Side-chain swaps in a minibinder against a methyltransferase DNA-binding domain

The target was a gammaproteobacterial protein containing a methylated-DNA-[protein]-cysteine S-methyltransferase DNA-binding domain, and the sequence used may represent just one domain of it.

Target sequence: MNNTFDRFCLVLSQLPKGYVCSYGHLAKLAGLGGPRQSSQLLKHLPSDSTLPWYRVVNAQGKLADFVGADKQRLLLEAEGITFTSAGYIPRHYFL

Starting binder, 64 residues: MEPEEEEEERLEVKMAFLKAHISNISEAARRGEISSEELEKAIKQLREMMEEFLEEWKKILRAQ

Structure prediction before any mutation:
């Protein structure tokens, strides 16, 4: 019914384990206006959603400083992502 | 949305992610920003993504 949100969820569901996508690239694939809309739609996911919200990061590969950041890092590491010593996700993990 | 349309859209998104992965691996390798071990892992993951794409495509073709 909301084609934009439905497409956003479709794109997000296709992000494979062990990879990340920037807010901006997700926006491009979903037909959104930019990365802020990606962030807004992520916040609209139901609390019981199984969609991989944690695989979406900023383009620099740094996790935001927020309450869930430690959990997000653990989830990504469990999927096989190795962060640099400076705390960034290397570019070759990006889709 | 029609089920066939959703399946084709899903396949289109998988292809876009495959293209992005190839581009990012190629760029990292060209710049010397990926170790041999990291490259092997990335290529293995690319192979897995390709296999998933082909399996989904086969299911669409067989459903015709």
């Amino acid at each position: 019914m909301n084609n934009t949100f439905d497409r956003f969820c479709l794109v997000l569901s296709q992000l494979p384990k062990g990879y990340v996508c920037s807010y901006g690239h997700l926006a491009k694939l979903a037909g959104l206006g930019g990365p802020r809309q990606s962030s807004q739609l992520l916040k609209h996911l139901p609390s019981d959603s199984t969609l991989p919200w944690y695989r979406v990061v900023n383009a620099q590969g740094k996790l935001a400083d927020f309450v869930g950041a430690d959990k997000q890092r653990l989830l990504l590491e469990a999927e096989g992502i190795t962060f640099t010593s400076a705390g960034y996700i290397p570019r070759h993990y990006f889709l | 949305m029609e089920p066939e349309e959703e399946e084709e859209e899903r396949l289109e998104v998988k292809m876009a992610f495959l293209k992005a992965h190839i581009s990012n691996i190629s760029e990292a390798a060209r710049r010397g920003e990926i170790s041999s071990e990291e490259l092997e892992k990335a290529i293995k993951q690319l192979r897995e993504m390709m296999e998933e794409f082909l399996e989904e495509w086969k299911k669409i073709l067989r459903a015709q």

The site on the target combined hydrophobic residues, including L10, V11, L15, L29 and L95, with polar neighbours such as R7 and Q14. It also took in a loop around Y19 and the stretch from R91 to F94. The binder faced it with two helices joined by a loop. All structures and binding effects here were computed, and none of the binders was made or assayed. Each round applied one or two swaps to the current lead, the best design up to that point, which was initially the starting binder.

Round 1 combined R10N and I34V. In the binder's first helix, R10 lay against target L10 and Q14 and made a backbone hydrogen bond to Q14, while loop residue I34 rested on target H92. The pair was computed to be unfavorable and was dropped. No reliable binding pose emerged. Both new side chains were shorter and may have lost packing, but their effects could not be separated.

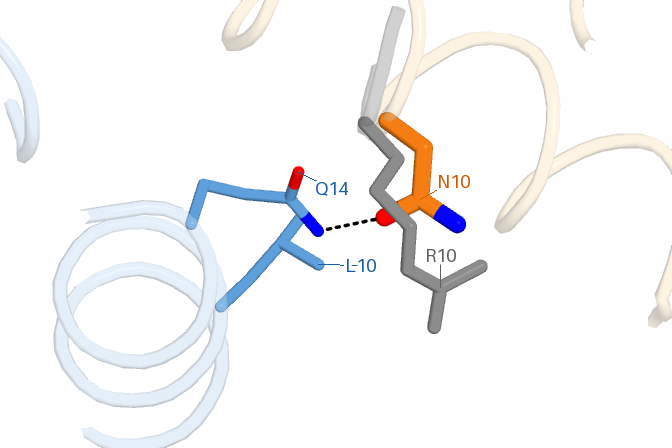
R10N beside target L10 and Q14, with the old side chain gray, the new one orange and target residues blue, as in all close-ups. Here and below, any dashes link polar atoms that lie close in one sampled model; only those that persist from model to model count as bonds in the text.

Round 2 tried N24I, at a first-helix asparagine that hydrogen-bonded to the backbone of target F94. The modelled interface deteriorated, so N24 stayed. The binder adopted a different pose, with I24 against target L10 and V11. An isoleucine side chain cannot form hydrogen bonds, which suggested that the bond to F94 had helped set the binder's position.

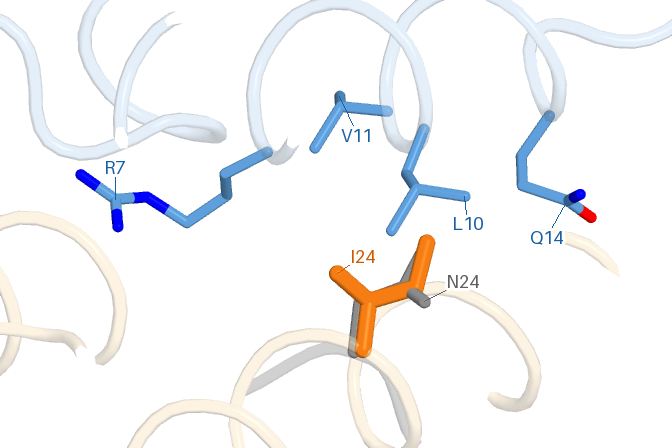
N24I with target R7, L10, V11 and Q14, the old binder laid onto the new pose.

In round 3, A20V and I34T altered two binder residues that touched target L95 and H92, respectively. The swaps were expected to reduce affinity sharply and were discarded. The variant could not be placed with confidence. Branched valine may have crowded a tight spot on the first helix, and threonine may have weakened the loop's nonpolar contact, but neither was tested alone.

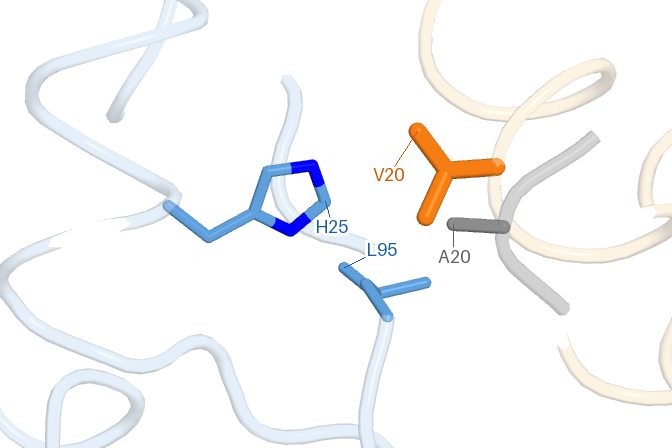
A20V with target H25 and L95.

Round 4 made I34V by itself, at the loop's contact with target H92. It was expected to hurt, and the current lead kept its isoleucine. V34 still reached H92, so the contact partner did not explain the result, although a side chain one carbon smaller might have covered the ring less fully.

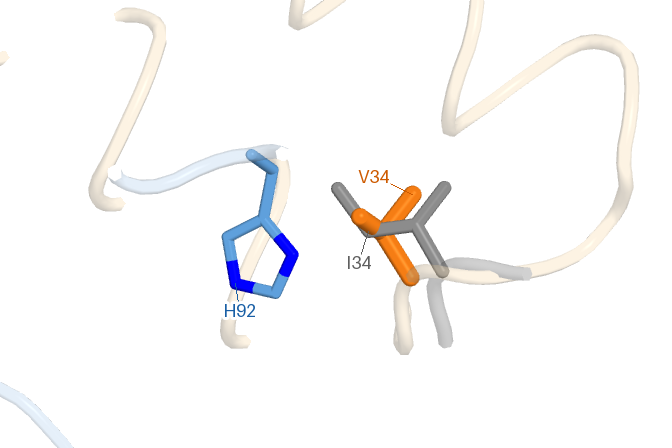
I34V next to target H92.

Round 5 reversed a charge with E38K, where the second-helix glutamate leaned on target H92. This was computed to be unfavorable and was not kept. K38 only grazed target T82, H92 and Y93. Lysine probably fitted this corner less closely, and its positive charge may have been a poorer match.

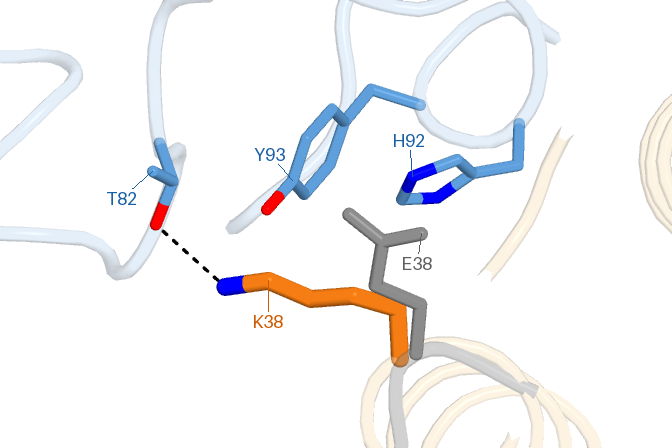
E38K with target T82, H92 and Y93.

Round 6 introduced A16E at a first-helix alanine that just brushed target L29. Predicted affinity was essentially unchanged, and the current lead stood. E16 made fuller contact with L29, and binder N24 picked up a contact with target R91. Any packing gain may have been offset by placing a charge beside a leucine.

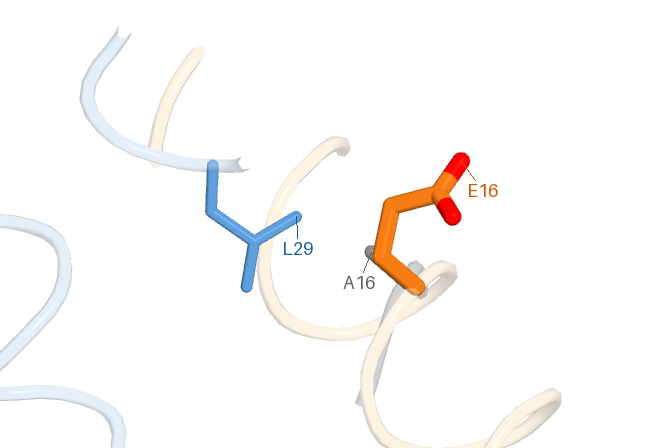
A16E beside target L29.

Round 7 paired F17L with A20E. Binder F17 projected from the first helix among target V11, Q14, L15, L29 and L95, and A20 also met L95. The modelled interface deteriorated severely, and both swaps were dropped. There was no dependable pose to inspect. Leucine could have underfilled the hydrophobic pocket, glutamate could have brought an unwelcome charge to its rim, or both.

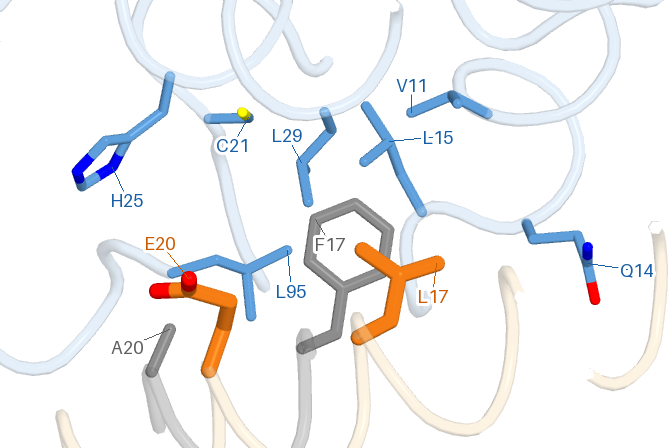
F17L and A20E with target V11, Q14, L15, C21, H25, L29 and L95.

Round 8 made R10K and N24D, changing the arginine that lay along target L10 and Q14 and the asparagine bonded to the target F94 backbone. Together they were expected to hurt badly and were rejected. The binding geometry was left uncertain. Aspartate lacks asparagine's hydrogen-bond donor and would be repelled by a backbone carbonyl, a plausible cause that this pair could not establish.

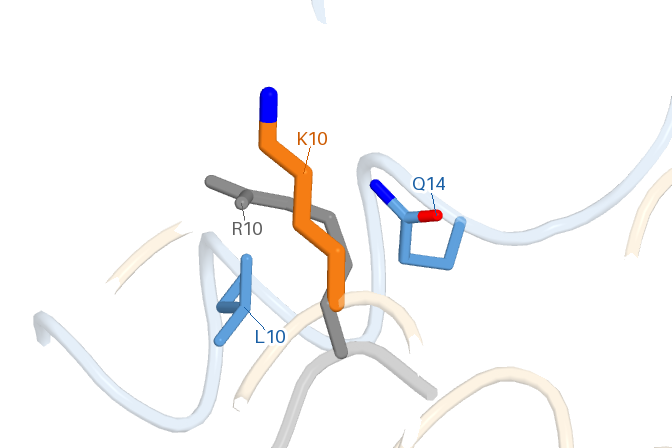
R10K with target L10 and Q14.

In round 9, the swaps were E9F and F17T. Binder E9, in the first helix, touched target L10 and formed a salt bridge with R7, while F17 occupied the hydrophobic pocket. The combination was expected to reduce affinity and was set aside. F9 lay against target R7, L10 and V11 without the salt bridge, and T17 only skimmed L29 and L95. Binder M1 and E6 gained contacts with target R7 and L10, respectively, and binder H21 hydrogen-bonded to the F94 backbone. These additions apparently fell short of replacing what was lost.

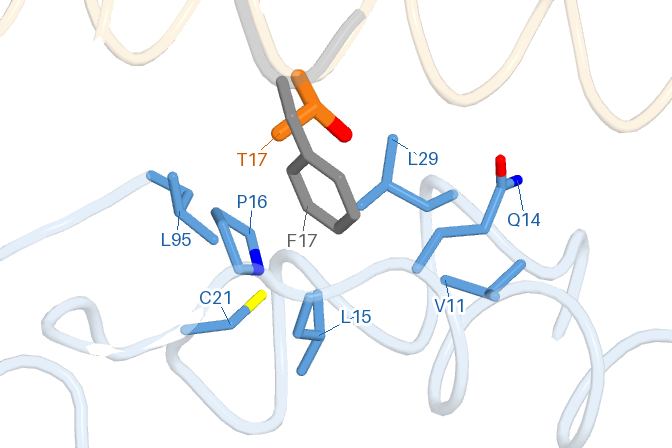
F17T with target V11, Q14, L15, P16, C21, L29 and L95.

Round 10 tested A28Q, late in the first helix, where alanine made marginal contact with target H92. The swap was computed to be unfavorable, so A28 remained. No trustworthy pose was obtained, leaving a lack of room for glutamine as only a guess.

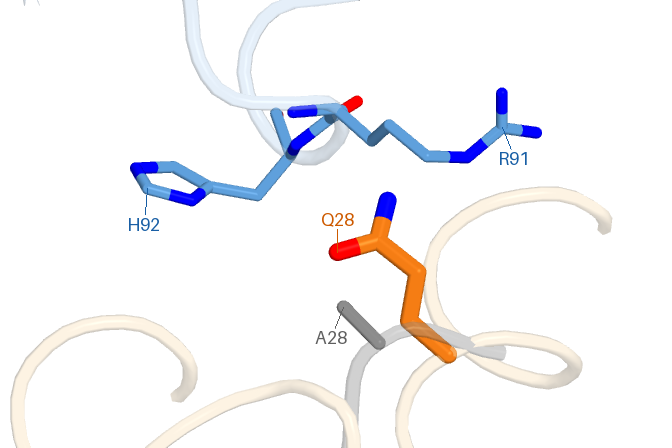
A28Q near target R91 and H92.

Round 11 joined R10K to F17M, again changing the binder's contact with target L10 and Q14 and its ring in the pocket. The modelled interface deteriorated, and neither swap was retained. K10 kept both neighbours but lacked the backbone hydrogen bond. M17 reached target Q14, L15, L29 and L95 but not V11. Flexible methionine may have filled the pocket less completely than phenylalanine, though the lysine could also have contributed.

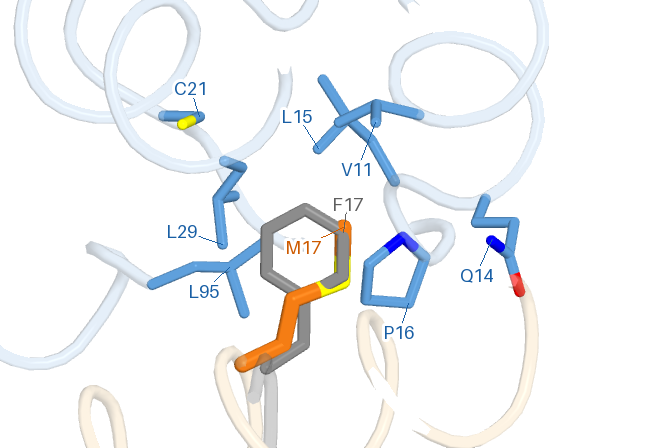
F17M among target V11, Q14, L15, P16, C21, L29 and L95.

Round 12 made K41R at a second-helix lysine that hydrogen-bonded to the backbone of target G80. It was computed to be about neutral and was not adopted. R41 had no persistent target contact, while binder N24 gained packing and a hydrogen bond with target R91. Either the G80 bond mattered little or the new contacts made up for it.

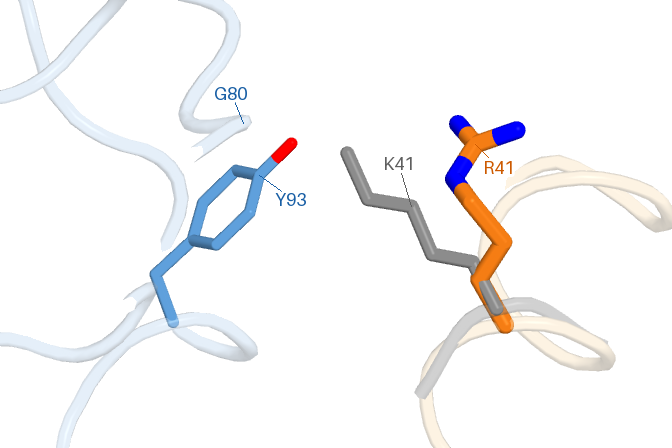
K41R with target G80 and Y93.

Round 13 applied K14E to the first helix, where the lysine lay against target Q14 and hydrogen-bonded to it. This was expected to hurt, and K14 was kept. The model gave no convincing placement. Glutamate is shorter than lysine and cannot donate a side-chain hydrogen bond, so it probably could not engage Q14 in the same way.

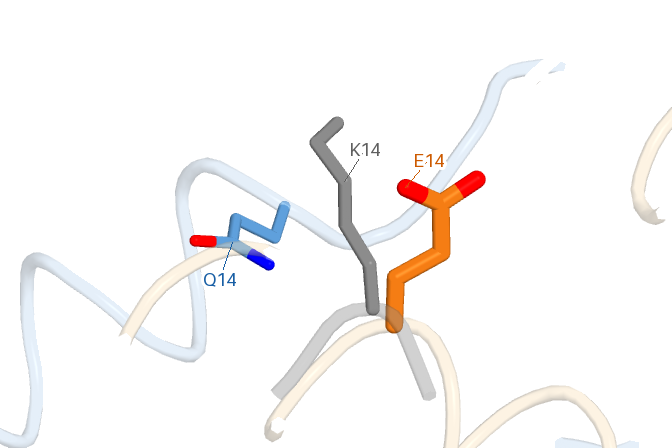
K14E beside target Q14.

Round 14 tried F17Q alone, replacing the ring surrounded by target V11, Q14, L15, L29 and L95. The swap was expected to reduce affinity greatly and was discarded. No well-defined complex was predicted. A polar amide was probably a poor substitute among those aliphatic side chains. With no second swap involved, this was the clearest evidence for the importance of binder F17.

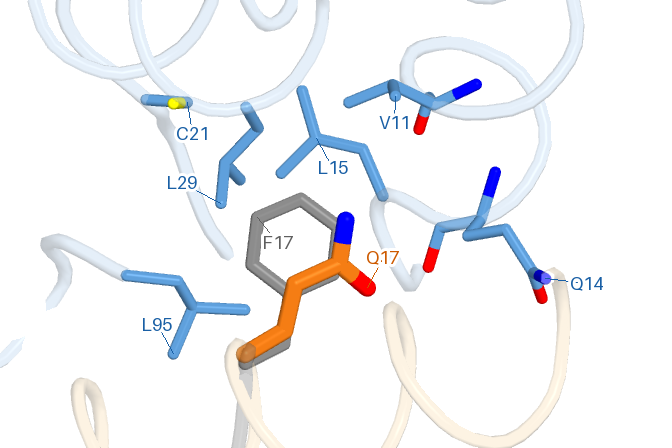
F17Q laid onto the earlier design's pose, with target V11, Q14, L15, C21, L29 and L95.

Round 15 tried Q45R, at a second-helix glutamine resting against target Y19. The modelled interface improved greatly, and this variant became the current lead. R45 kept the packing and added hydrogen bonds to Y19 and to the backbone of target K17. Binder N24 also gained contact with target R91. Arginine's length and multiple donors likely suited this loop, where backbone carbonyls can be free to accept a bond.

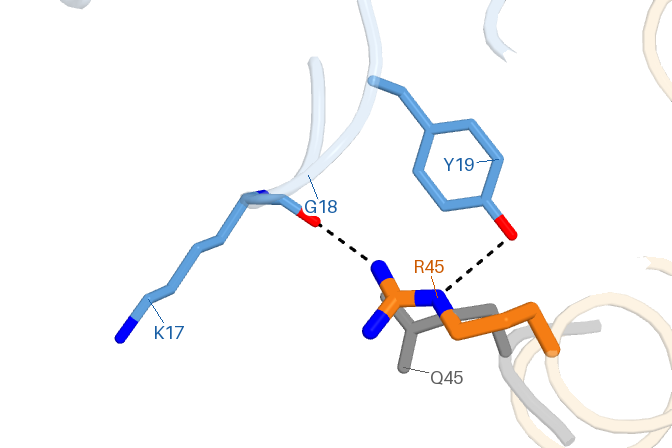
Q45R with target K17, G18 and Y19.

Round 16 made H21A on the new lead, at a first-helix histidine touching target Y19 and L95. It was expected to enhance affinity and was carried forward with Q45R. A21 touched only Y19, and contacts shifted elsewhere. Binder E38 gained a hydrogen bond to target Y93, and binder K14 and R45 gained packing against target Q14 and G18, respectively. The R45 bond to Y19 disappeared, as did the contacts of binder N24 with R91 and binder M49 with L95. Removing the bulky ring may have let the helices settle better, though this mixed exchange gave no single explanation.

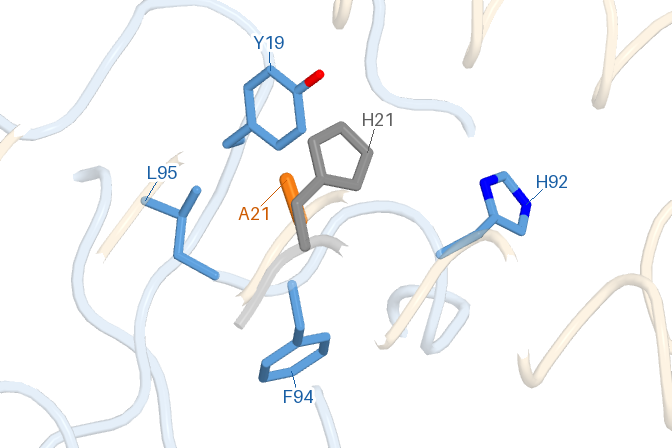
H21A with target Y19, H92, F94 and L95.

Round 17 combined E9A and M49F. In the current lead, E9 formed a salt bridge with target R7 and touched L10, while second-helix M49 lay against target P16 and Y19. The pair was computed to be favorable, and both swaps were kept. A9 retained L10 without the salt bridge, and F49 retained P16 and Y19. Binder A16 gained packing with target L29, and binder F17 with target C21 and H25, while the K14 packing on Q14 and the E38 bond to Y93 were lost. An aromatic ring may have suited proline and tyrosine better, but neither swap could be credited alone.

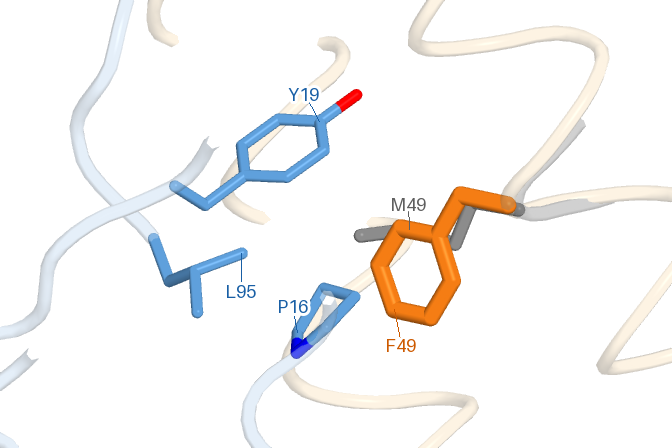
M49F with target P16, Y19 and L95.

Round 18 tested R31E near the end of the first helix, where the arginine had no lasting contact with the target. The modelled interface was about as good as before, so the current lead stayed. E31 lightly touched target R91, and binder E27 formed a salt bridge with it. Such a peripheral charge pair may have added little because water competes for both partners.

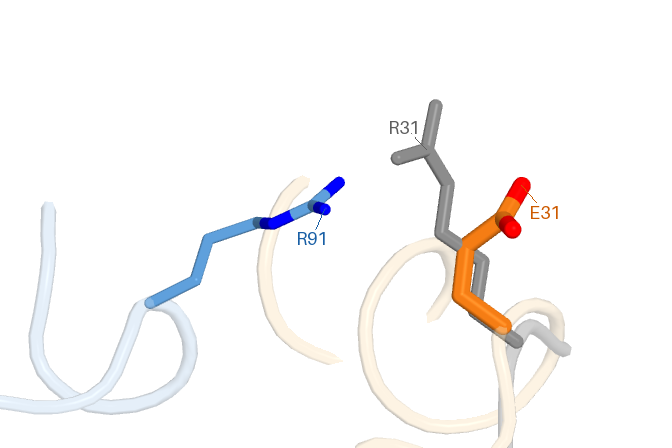
R31E near target R91.

Round 19 paired R10K with K44E. Binder R10 lay along target L10 and Q14, whereas second-helix K44 had no consistent target partner. The swaps were expected neither to help nor to hurt and were not taken up. K10 kept the same neighbours, E44 remained unengaged, and binder A16 lost its contact with target L29. Lysine thus seemed an adequate stand-in at position 10, hinting that N24D and F17M drove the losses in rounds 8 and 11, although those rounds used an earlier lead.

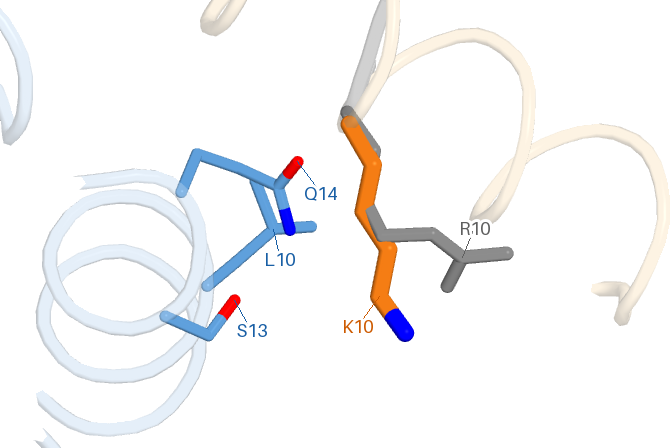
R10K with target L10, S13 and Q14.

The best design overall was the round 17 lead, carrying E9A, H21A, Q45R and M49F. Its interface was confidently modelled, and it was predicted to bind far better than the starting binder.

Final sequence: MEPEEEEEARLEVKMAFLKAAISNISEAARRGEISSEELEKAIKRLREFMEEFLEEWKKILRAQ

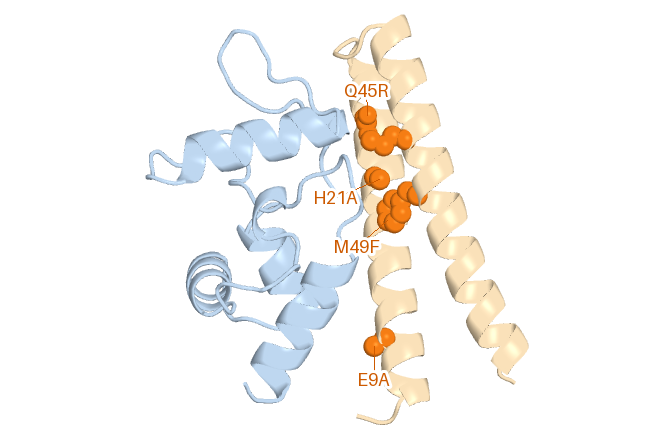
The whole final complex, with the target pale blue, the binder pale orange and the side chains that differ from the start as orange spheres.

For this target, the predictions favored a binder anchored by phenylalanine at position 17, which finally sat among target V11, Q14, L15, C21, H25, L29 and L95. Small nonpolar binder residues surrounded it, with V13 on target V11 and Q14, A16 on L29 and A20 on L95. Long basic side chains at binder positions 10 and 14 suited the area around target Q14. Asparagine at 24 held the target F94 backbone, and isoleucine at 34 covered H92. Facing the target's Y19 loop, the predictions favored arginine at 45, finally bonded to the G18 backbone, and alanine over histidine at 21. Phenylalanine at 49 was favored together with alanine at 9, so the salt bridge to target R7 appeared dispensable.

The predictions argued against a polar residue at binder position 17, and every variant that gave up its ring fared worse, including those with leucine or methionine alongside a second swap. They also disfavored removing the amide at 24, shortening 34, placing glutamine at 28 and reversing the charge at 14 or 38. Valine and glutamate at 20 were suspect, though seen only in pairs. The swaps tried at 16, 31, 41 and 44 offered no clear computed gain.